# Reading a YybR binder, substitution by substitution

The target is the putative HTH-type transcriptional regulator YybR from Bacteroidota, possibly a single domain of it: MKTEGLAAENKICPLEIAVNSISGKWKVPIVWQINEGKKRPSEFLKGIGKVDRRVLNKQLSEMIEDGILTKKSFNELPPRVEYSLTEIGEKLVEILWQLNDWGKLLIPEKE

The binder is a 90-residue minibinder, and it starts as: SEEEEEAEEEGLSPDERIVLRRIIALKREMRAKMRRIEIADEESMKADKEGDKKEADRKDKIAYQLEEEIEILFGRAKRLMALRKELAAQ

Backbone model:
């Protein structure tokens, strides 16, 4: 099996890659916004709250580079840019639901 | 295109032509502003990467201003599209 040899040579950990791909402060919130049907940066800024425009744009660009999101420009009225999940991004959403369930175990029990 | 826009004007009343031309002009203005927003956002991220926070903030403000202007232009375009529909029904 040749795929195992490549992983061993790279010193690259797929789990570390996955964690780094969502480690930006706003990346998970952005993915949730898109999964809820939002698609425009103005909607993300409003939905997330006090996020810096250029930080949002940088994290969007990183997720496009990682293959999680795709971007489409519309020249129709109104002109706009929309973001959507790729197939890899849809798989990430499935994983995030499982991570959310695991995170519930970390919430302290109240009495 | 300009050719498609000119073809649309054929057979229209003077009022209909005026409204159509204004809609087309608004569309062009909004698209130009959208391109300027994209440039401002790229420049903001570049300035931020270089440590020039004041320049990055300035570019962010330009992008927000242009977005506001597009919203105003879109409001005008919506009203003109409604007027065009009424004129075409007469």
């Amino acid at each position: 099996m040749k795929t195992e040899g490549l992983a061993a040579e790279n010193k690259i950990c797929p789990l570390e890659i996955a964690v780094n791909s969502i480690s930006g402060k706003w990346k998970v919130p952005i993915v949730w916004q898109i999964n809820e049907g939002k698609k425009r940066p103005s909607e993300f800024l409003k939905g997330i709250g006090k996020v810096d425009r250029r930080v949002l744009n940088k994290q969007l660009s990183e997720m496009i580079e990682d293959g999680i999101l795709t971007k489409k420009s519309f020249n129709e009225l109104p002109p706009r840019v929309e973001y959507s999940l790729t197939e890899i991004g849809e798989k990430l959403v499935e994983i995030l639901w499982q991570l959310n369930d695991w995170g519930k175990l970390l919430i302290p029990e109240k009495e | 295109s300009e050719e498609e826009e000119e073809a649309e004007e054929e057979g229209l009343s003077p009022d209909e032509r005026i409204v159509l031309r204004r809609i087309i002009a608004l569309k062009r203005e909004m698209r130009a502003k959208m391109r300027r927003i994209e440039i401002a956002d790229e420049e903001s991220m570049k300035a931020d990467k270089e440590g020039d926070k004041k320049e990055a903030d300035r570019k962010d403000k330009i992008a927000y201003q242009l977005e506001e202007e597009i919203e105003i232009l879109f409001g005008r375009a919506k009203r003109l599209m409604a007027l065009r529909k009424e004129l075409a029904a007469q």

Every structure and every effect described here comes from a structure prediction model's view of the interface; none of it has been confirmed by experiment.

## The site and the starting interface

The target offers two kinds of surface. One is basic: Arg53 and Arg54 on a helix, with Lys46 and Lys58 also helical and Arg40 in a loop. The other is a greasy loop, Leu77-Pro78-Pro79, leading into a strand with Arg80 and Val81.

The binder answers with helices 2 and 3. Its Asp41, Asp48, Asp57, Asp60 and Glu67 form salt bridges with the target's arginine pair, while Met30, Met34, Phe74 and Met81 cover the loop. Each design below modifies the best design so far.

## Helix 3 beside the proline loop

The binder bearing I70Q/F74E, two helix 3 substitutions, is predicted to engage the target more tightly than the starting design does, and it becomes the best design so far. Ile70 had no steady target contact, and Gln70 only grazes Pro79. Phe74 packed on Leu77 and Pro78; Glu74 keeps Pro78 and adds a salt bridge with the target's Arg40. Nearby, the binder's Glu71 now pairs with Lys46. The likely reason is better charge matching to a basic patch, though the two substitutions are not separated.

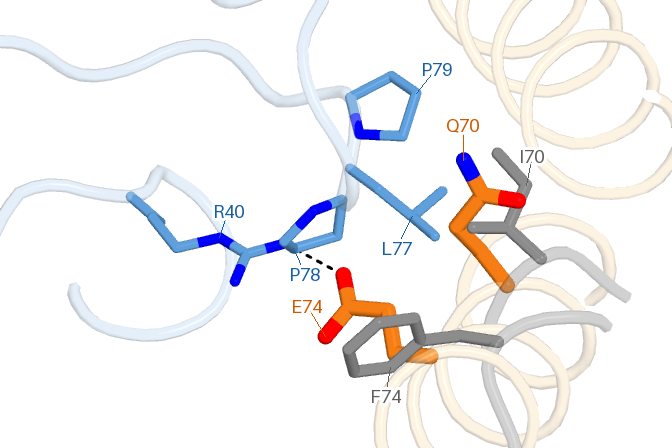
Close-up of I70Q/F74E, with the old side chains in gray, the new ones in orange and the target's Arg40, Leu77, Pro78 and Pro79 in blue. Throughout, dashed lines are the polar contacts of just the one model drawn; the text counts only contacts that most of the models share.

Computed E6K/E86K, on helices 1 and 3, against the best design so far: about flat for predicted binding, so the best design stays as it was. Neither glutamate touched the target, and neither lysine does. Swapping charge this far from the interface probably has little to act on.

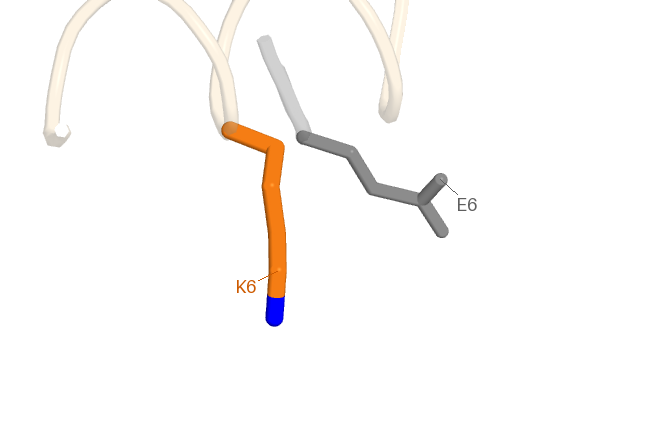
Close-up of E6K, where no target residue is close enough to be drawn.

Next comes A63M/Q70R/E74S, all on helix 3. Predicted binding is strongly diminished by the set, which is not kept. The model no longer places the binder with confidence, so there are no new contacts to read. Before, Ala63 packed on Arg53, Gln70 grazed Pro79 and Glu74 paired with Arg40. A long methionine may not fit where a small alanine sat, but the three changes cannot be told apart.

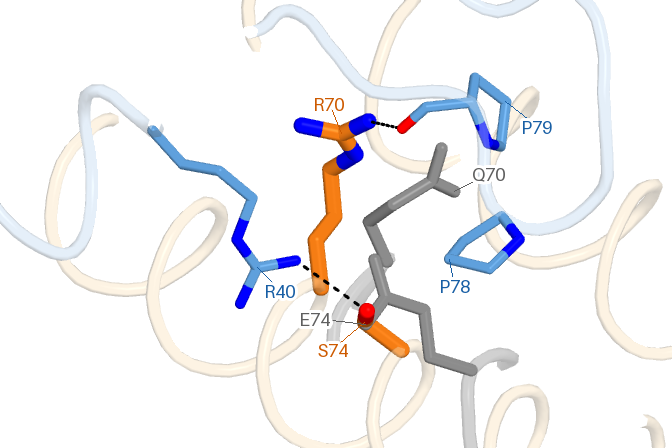
Close-up of Q70R and E74S, with the target's Arg40, Pro78 and Pro79.

The binder bearing I37Y/E74Q is predicted to engage the target far less tightly than the best design so far, which remains in place. Ile37 on helix 2 only brushed Arg53, while Glu74 held Arg40 and packed on Pro78. Glutamine is similar in size to glutamate but uncharged, so that salt bridge cannot form. The old contacts alone don't explain so large a drop, and the predicted pose is too uncertain to help.

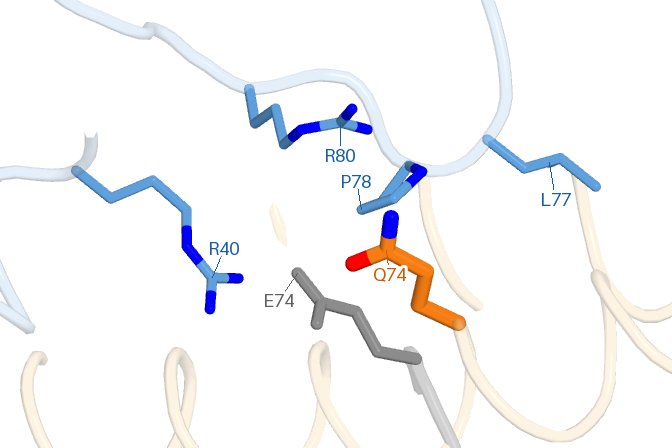
Close-up of E74Q, with the target's Arg40, Leu77, Pro78 and Arg80.

## The arginine pair and the loop's near end

Computed D48F/A56K/A63G against the best design so far: strongly negative for predicted binding, and not carried forward. Asp48 on helix 2 made a salt bridge with Arg54, Ala56 packed on the same arginine, and Ala63 packed on Arg53. The set removes a negative charge beside Arg54 and adds a positive one, which plausibly turns attraction into repulsion. The model settles on no reliable pose, so the shares stay unknown.

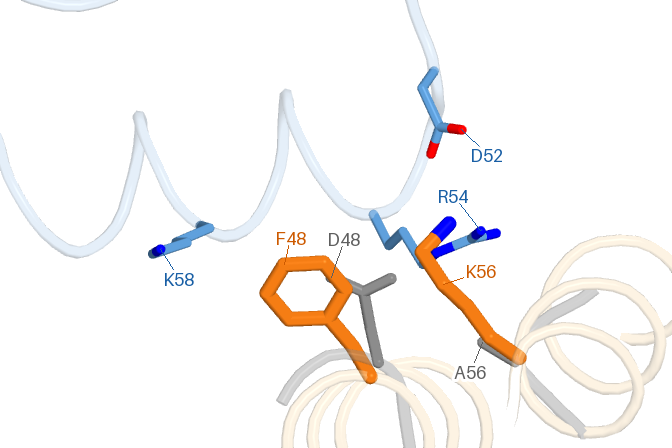
Close-up of D48F and A56K, laid onto the earlier design's pose, with the target's Asp52, Arg54 and Lys58.

Here K27N/E38A/E74V is examined, two substitutions on helix 2 and one on helix 3. Predicted binding is roughly unaffected, and the best design is unchanged. Asn27 keeps Lys27's packing on Leu77 and hydrogen-bonds to the backbone of Asn75. Ala38 gives up a faint touch on Lys71. Val74 loses the Arg40 salt bridge and only skims Pro78, yet the binder's Ile23 and Leu26 now pack on Leu77. Those gains may offset the lost charge pair.

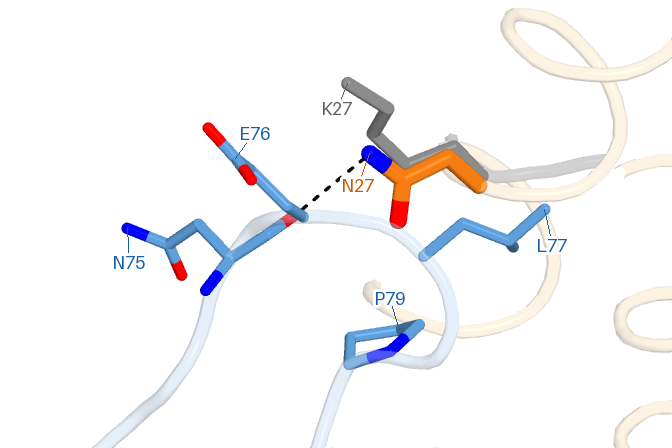
Close-up of K27N, with the target's Asn75, Glu76, Leu77 and Pro79.

The binder bearing M30K/D60S/E67N is predicted to engage the target much less tightly than the best design so far, and it is set aside. Met30 packed on Pro78 and Pro79; Asp60 and Glu67 formed salt bridges with Arg54 and Arg53. Losing two negative charges opposite two arginines is a reasonable suspect, but the lysine placed at the proline loop could matter too. No dependable pose emerges to decide it.

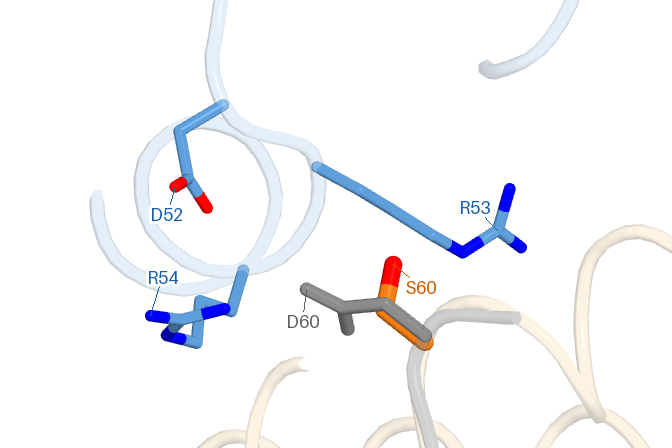
Close-up of D60S, laid onto the earlier design's pose, with the target's Asp52, Arg53 and Arg54.

Computed R31V/I72V against the best design so far: about flat for predicted binding, with nothing carried forward. Arg31 on helix 2 packed on Asn75 and Pro79 and hydrogen-bonded to the backbone of Asn75. Val31 keeps the packing but cannot make that bond. Residue 72 has no steady target contact either way. The retained packing probably accounts for most of what Arg31 contributed.

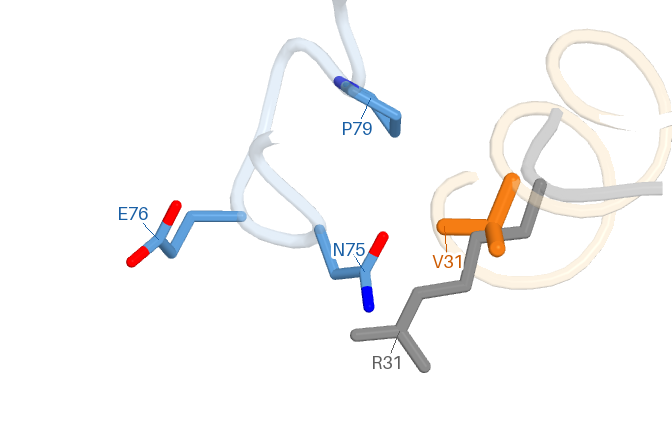
Close-up of R31V, with the target's Asn75, Glu76 and Pro79.

## Where helices 2 and 3 close on the target

Here M30I/E38Y is examined, both on helix 2. Predicted binding is greatly diminished, and the best design so far stands. Met30 lay across Pro78 and Pro79, while Glu38 barely met Lys71. Isoleucine is greasy too, but shorter and branched, so it may not cover the prolines as methionine does. Tyr38 is an equally open suspect, since the model offers no trustworthy pose.

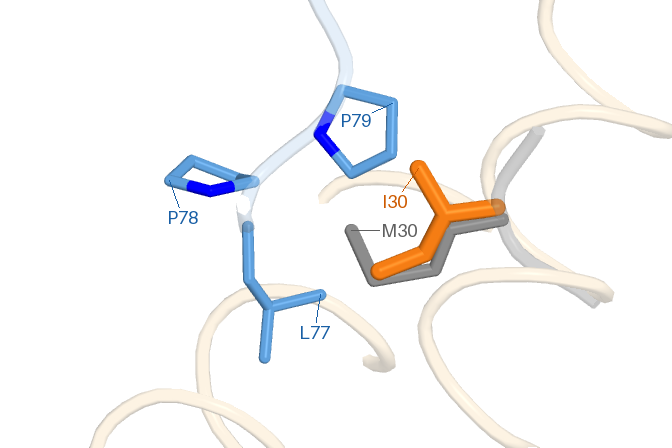
Close-up of M30I, laid onto the earlier design's pose, with the target's Leu77, Pro78 and Pro79.

The binder bearing K53L/A63Y is predicted to engage the target far less tightly than the best design so far, which is retained. Lys53 only grazed Arg54, whereas Ala63 packed directly on Arg53. Tyrosine is much bulkier than alanine, and crowding at that contact is the simplest inference. The placement is too unsure to show it.

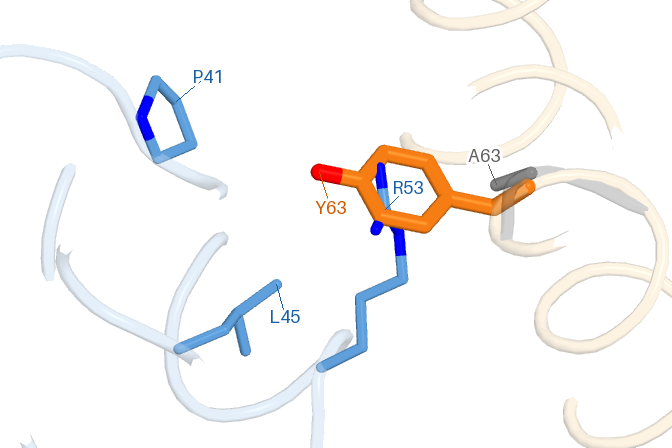
Close-up of A63Y, laid onto the earlier design's pose, with the target's Pro41, Leu45 and Arg53.

Computed K27V/D60F against the best design so far: strongly negative for predicted binding, and not kept. Lys27 packed on Leu77. Asp60 packed on both arginines and formed a salt bridge with Arg54, despite sitting near the target's like-charged Asp52. Phenylalanine is large and uncharged, so it cannot replace that salt bridge, which likely hurts. Again the model has no firm pose, and K27V may contribute.

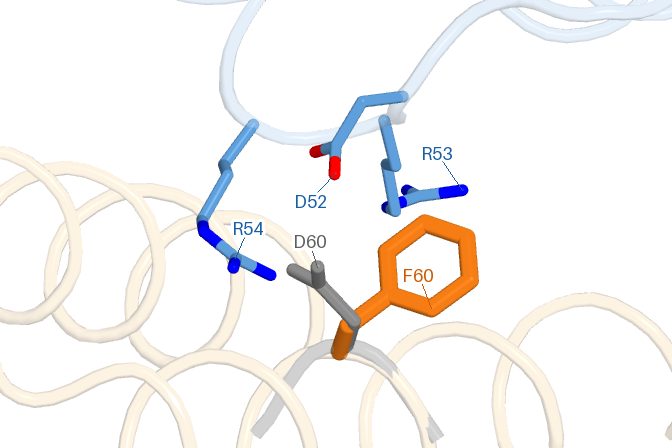
Close-up of D60F, laid onto the earlier design's pose, with the target's Asp52, Arg53 and Arg54.

Here K53R/A56S/M81F is examined, all on helix 3. Predicted binding is plainly diminished, and the best design so far is unchanged. This time the pose is readable. Arg53 of the binder brings its positive charge close to the target's Arg54, Ser56 still packs on Arg54 and adds a hydrogen bond, and Phe81 packs on Leu77 as Met81 did. Asp60 loses its packing on Arg54. Repulsion between like charges is one plausible cause.

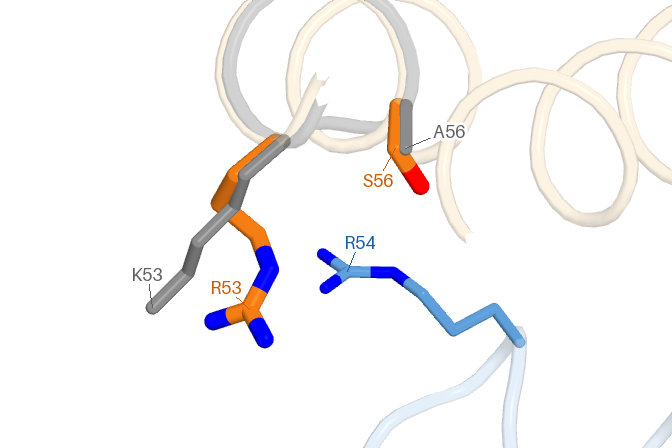
Close-up of K53R and A56S, with the target's Arg54.

## From Arg54 to the strand

The binder bearing A56V/A77E is predicted to engage the target far less tightly than the best design so far, and it goes no further. Ala56 packed on Arg54, and Ala77 packed on Leu77. Glu77 would set a charge against a greasy leucine, a poor match on general grounds, while Val56 adds bulk at the arginine. Without a confident pose, neither can be singled out.

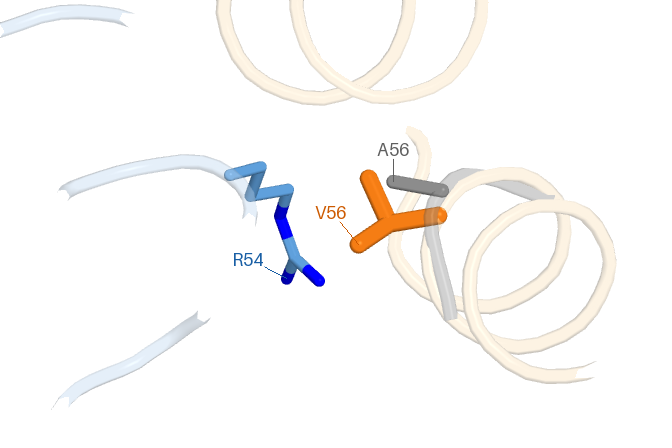
Close-up of A56V, laid onto the earlier design's pose, with the target's Arg54.

Computed K53M/D57G/Q70W against the best design so far: strongly negative for predicted binding, so the best design holds. Lys53 and Gln70 made only faint contacts, with Arg54 and Pro79 respectively. Asp57 formed a salt bridge with Arg54, and glycine has no side chain to replace it. That loss is the clearest candidate, though the predicted complex is too uncertain to confirm it.

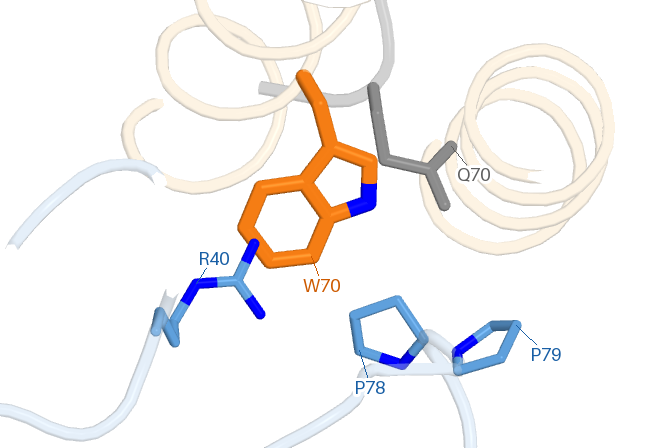
Close-up of Q70W, with the target's Arg40, Pro78 and Pro79.

Here M34L/E38L/S44A is examined, all on helix 2. Predicted binding is enhanced, and this becomes the best design so far. Leu34 keeps Met34's packing on Pro79 and Arg80. Leu38 trades a faint touch on Lys71 for packing on Val81, and Ala44 packs on Arg54, which Ser44 barely reached. Added nonpolar contact probably helps, but the three substitutions arrive together and share the credit.

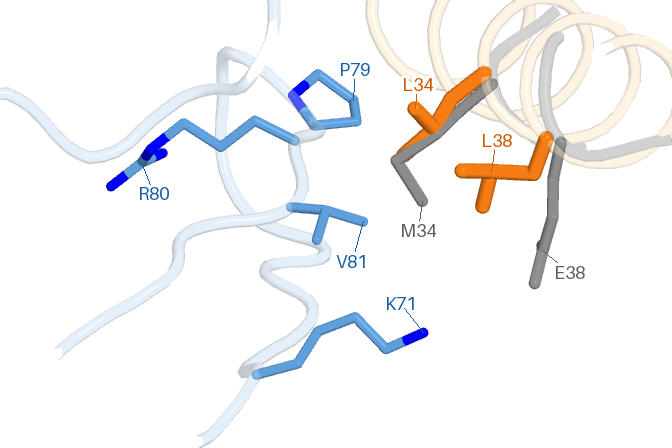
Close-up of M34L and E38L, with the target's Lys71, Pro79, Arg80 and Val81.

The binder bearing D41R/D48E/E71D is predicted to engage the target far less tightly than the best design so far, and it is not adopted. Asp41 formed a salt bridge with Arg53 and a hydrogen bond to Asn57; Asp48 paired with Arg54 and Glu71 with Lys46. Arg41 would put positive charge next to Arg53, so repulsion is the likeliest problem. D48E and E71D keep their charge but change length, and their effects remain unresolved.

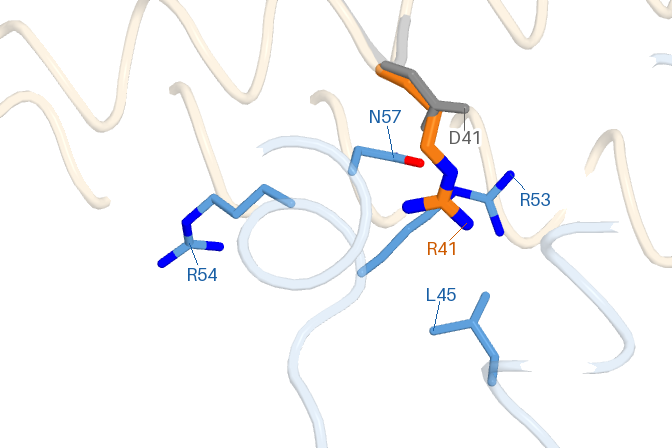
Close-up of D41R, laid onto the earlier design's pose, with the target's Leu45, Arg53, Arg54 and Asn57.

## The finished interface

The best design overall carries I70Q, F74E, M34L, E38L and S44A, and its predicted binding is far better than the starting design's: SEEEEEAEEEGLSPDERIVLRRIIALKREMRAKLRRILIADEEAMKADKEGDKKEADRKDKIAYQLEEEQEILEGRAKRLMALRKELAAQ

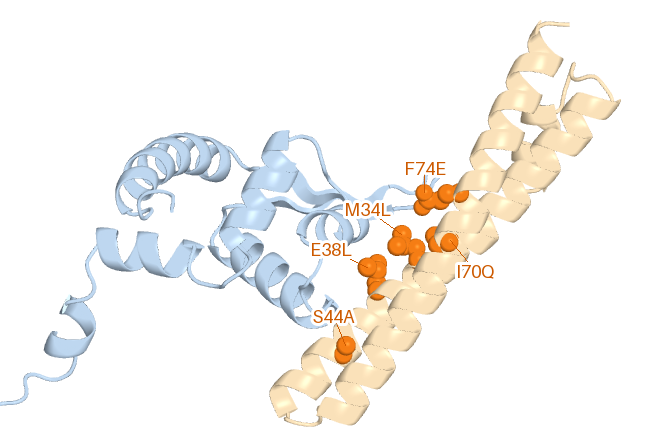
The whole final complex, with the target in pale blue, the binder in pale orange and the side chains that differ from the start as orange spheres.

## What this target wants from a binder

The predictions favor negative charge facing the basic patch. Asp41 and Glu67 serve Arg53; Asp48, Asp57 and Asp60 serve Arg54; Glu71 serves Lys46. Every design that alters one of these falls sharply, though always with other substitutions alongside. Glu74 pairs with Arg40 but looks more negotiable, since valine there, in company, comes out about even.

Around the loop and strand, they favor nonpolar side chains: Met30 on the prolines, Leu34 on Pro79 and Arg80, Leu38 on Val81, and Ala77 and Met81 on Leu77. Positions 27 and 31 tolerate some change, as long as packing on the loop persists.

Small residues suit the tight contacts with the arginines: Ala44 and Ala56 on Arg54, Ala63 on Arg53. No replacement tried at 56 or 63 holds up, although none was tested alone. What the predictions advise against is added positive charge near Arg53 and Arg54, bulk at the alanines, and charge pressed against Leu77. Changes at positions that never touch the target, such as 6 and 86, offer little.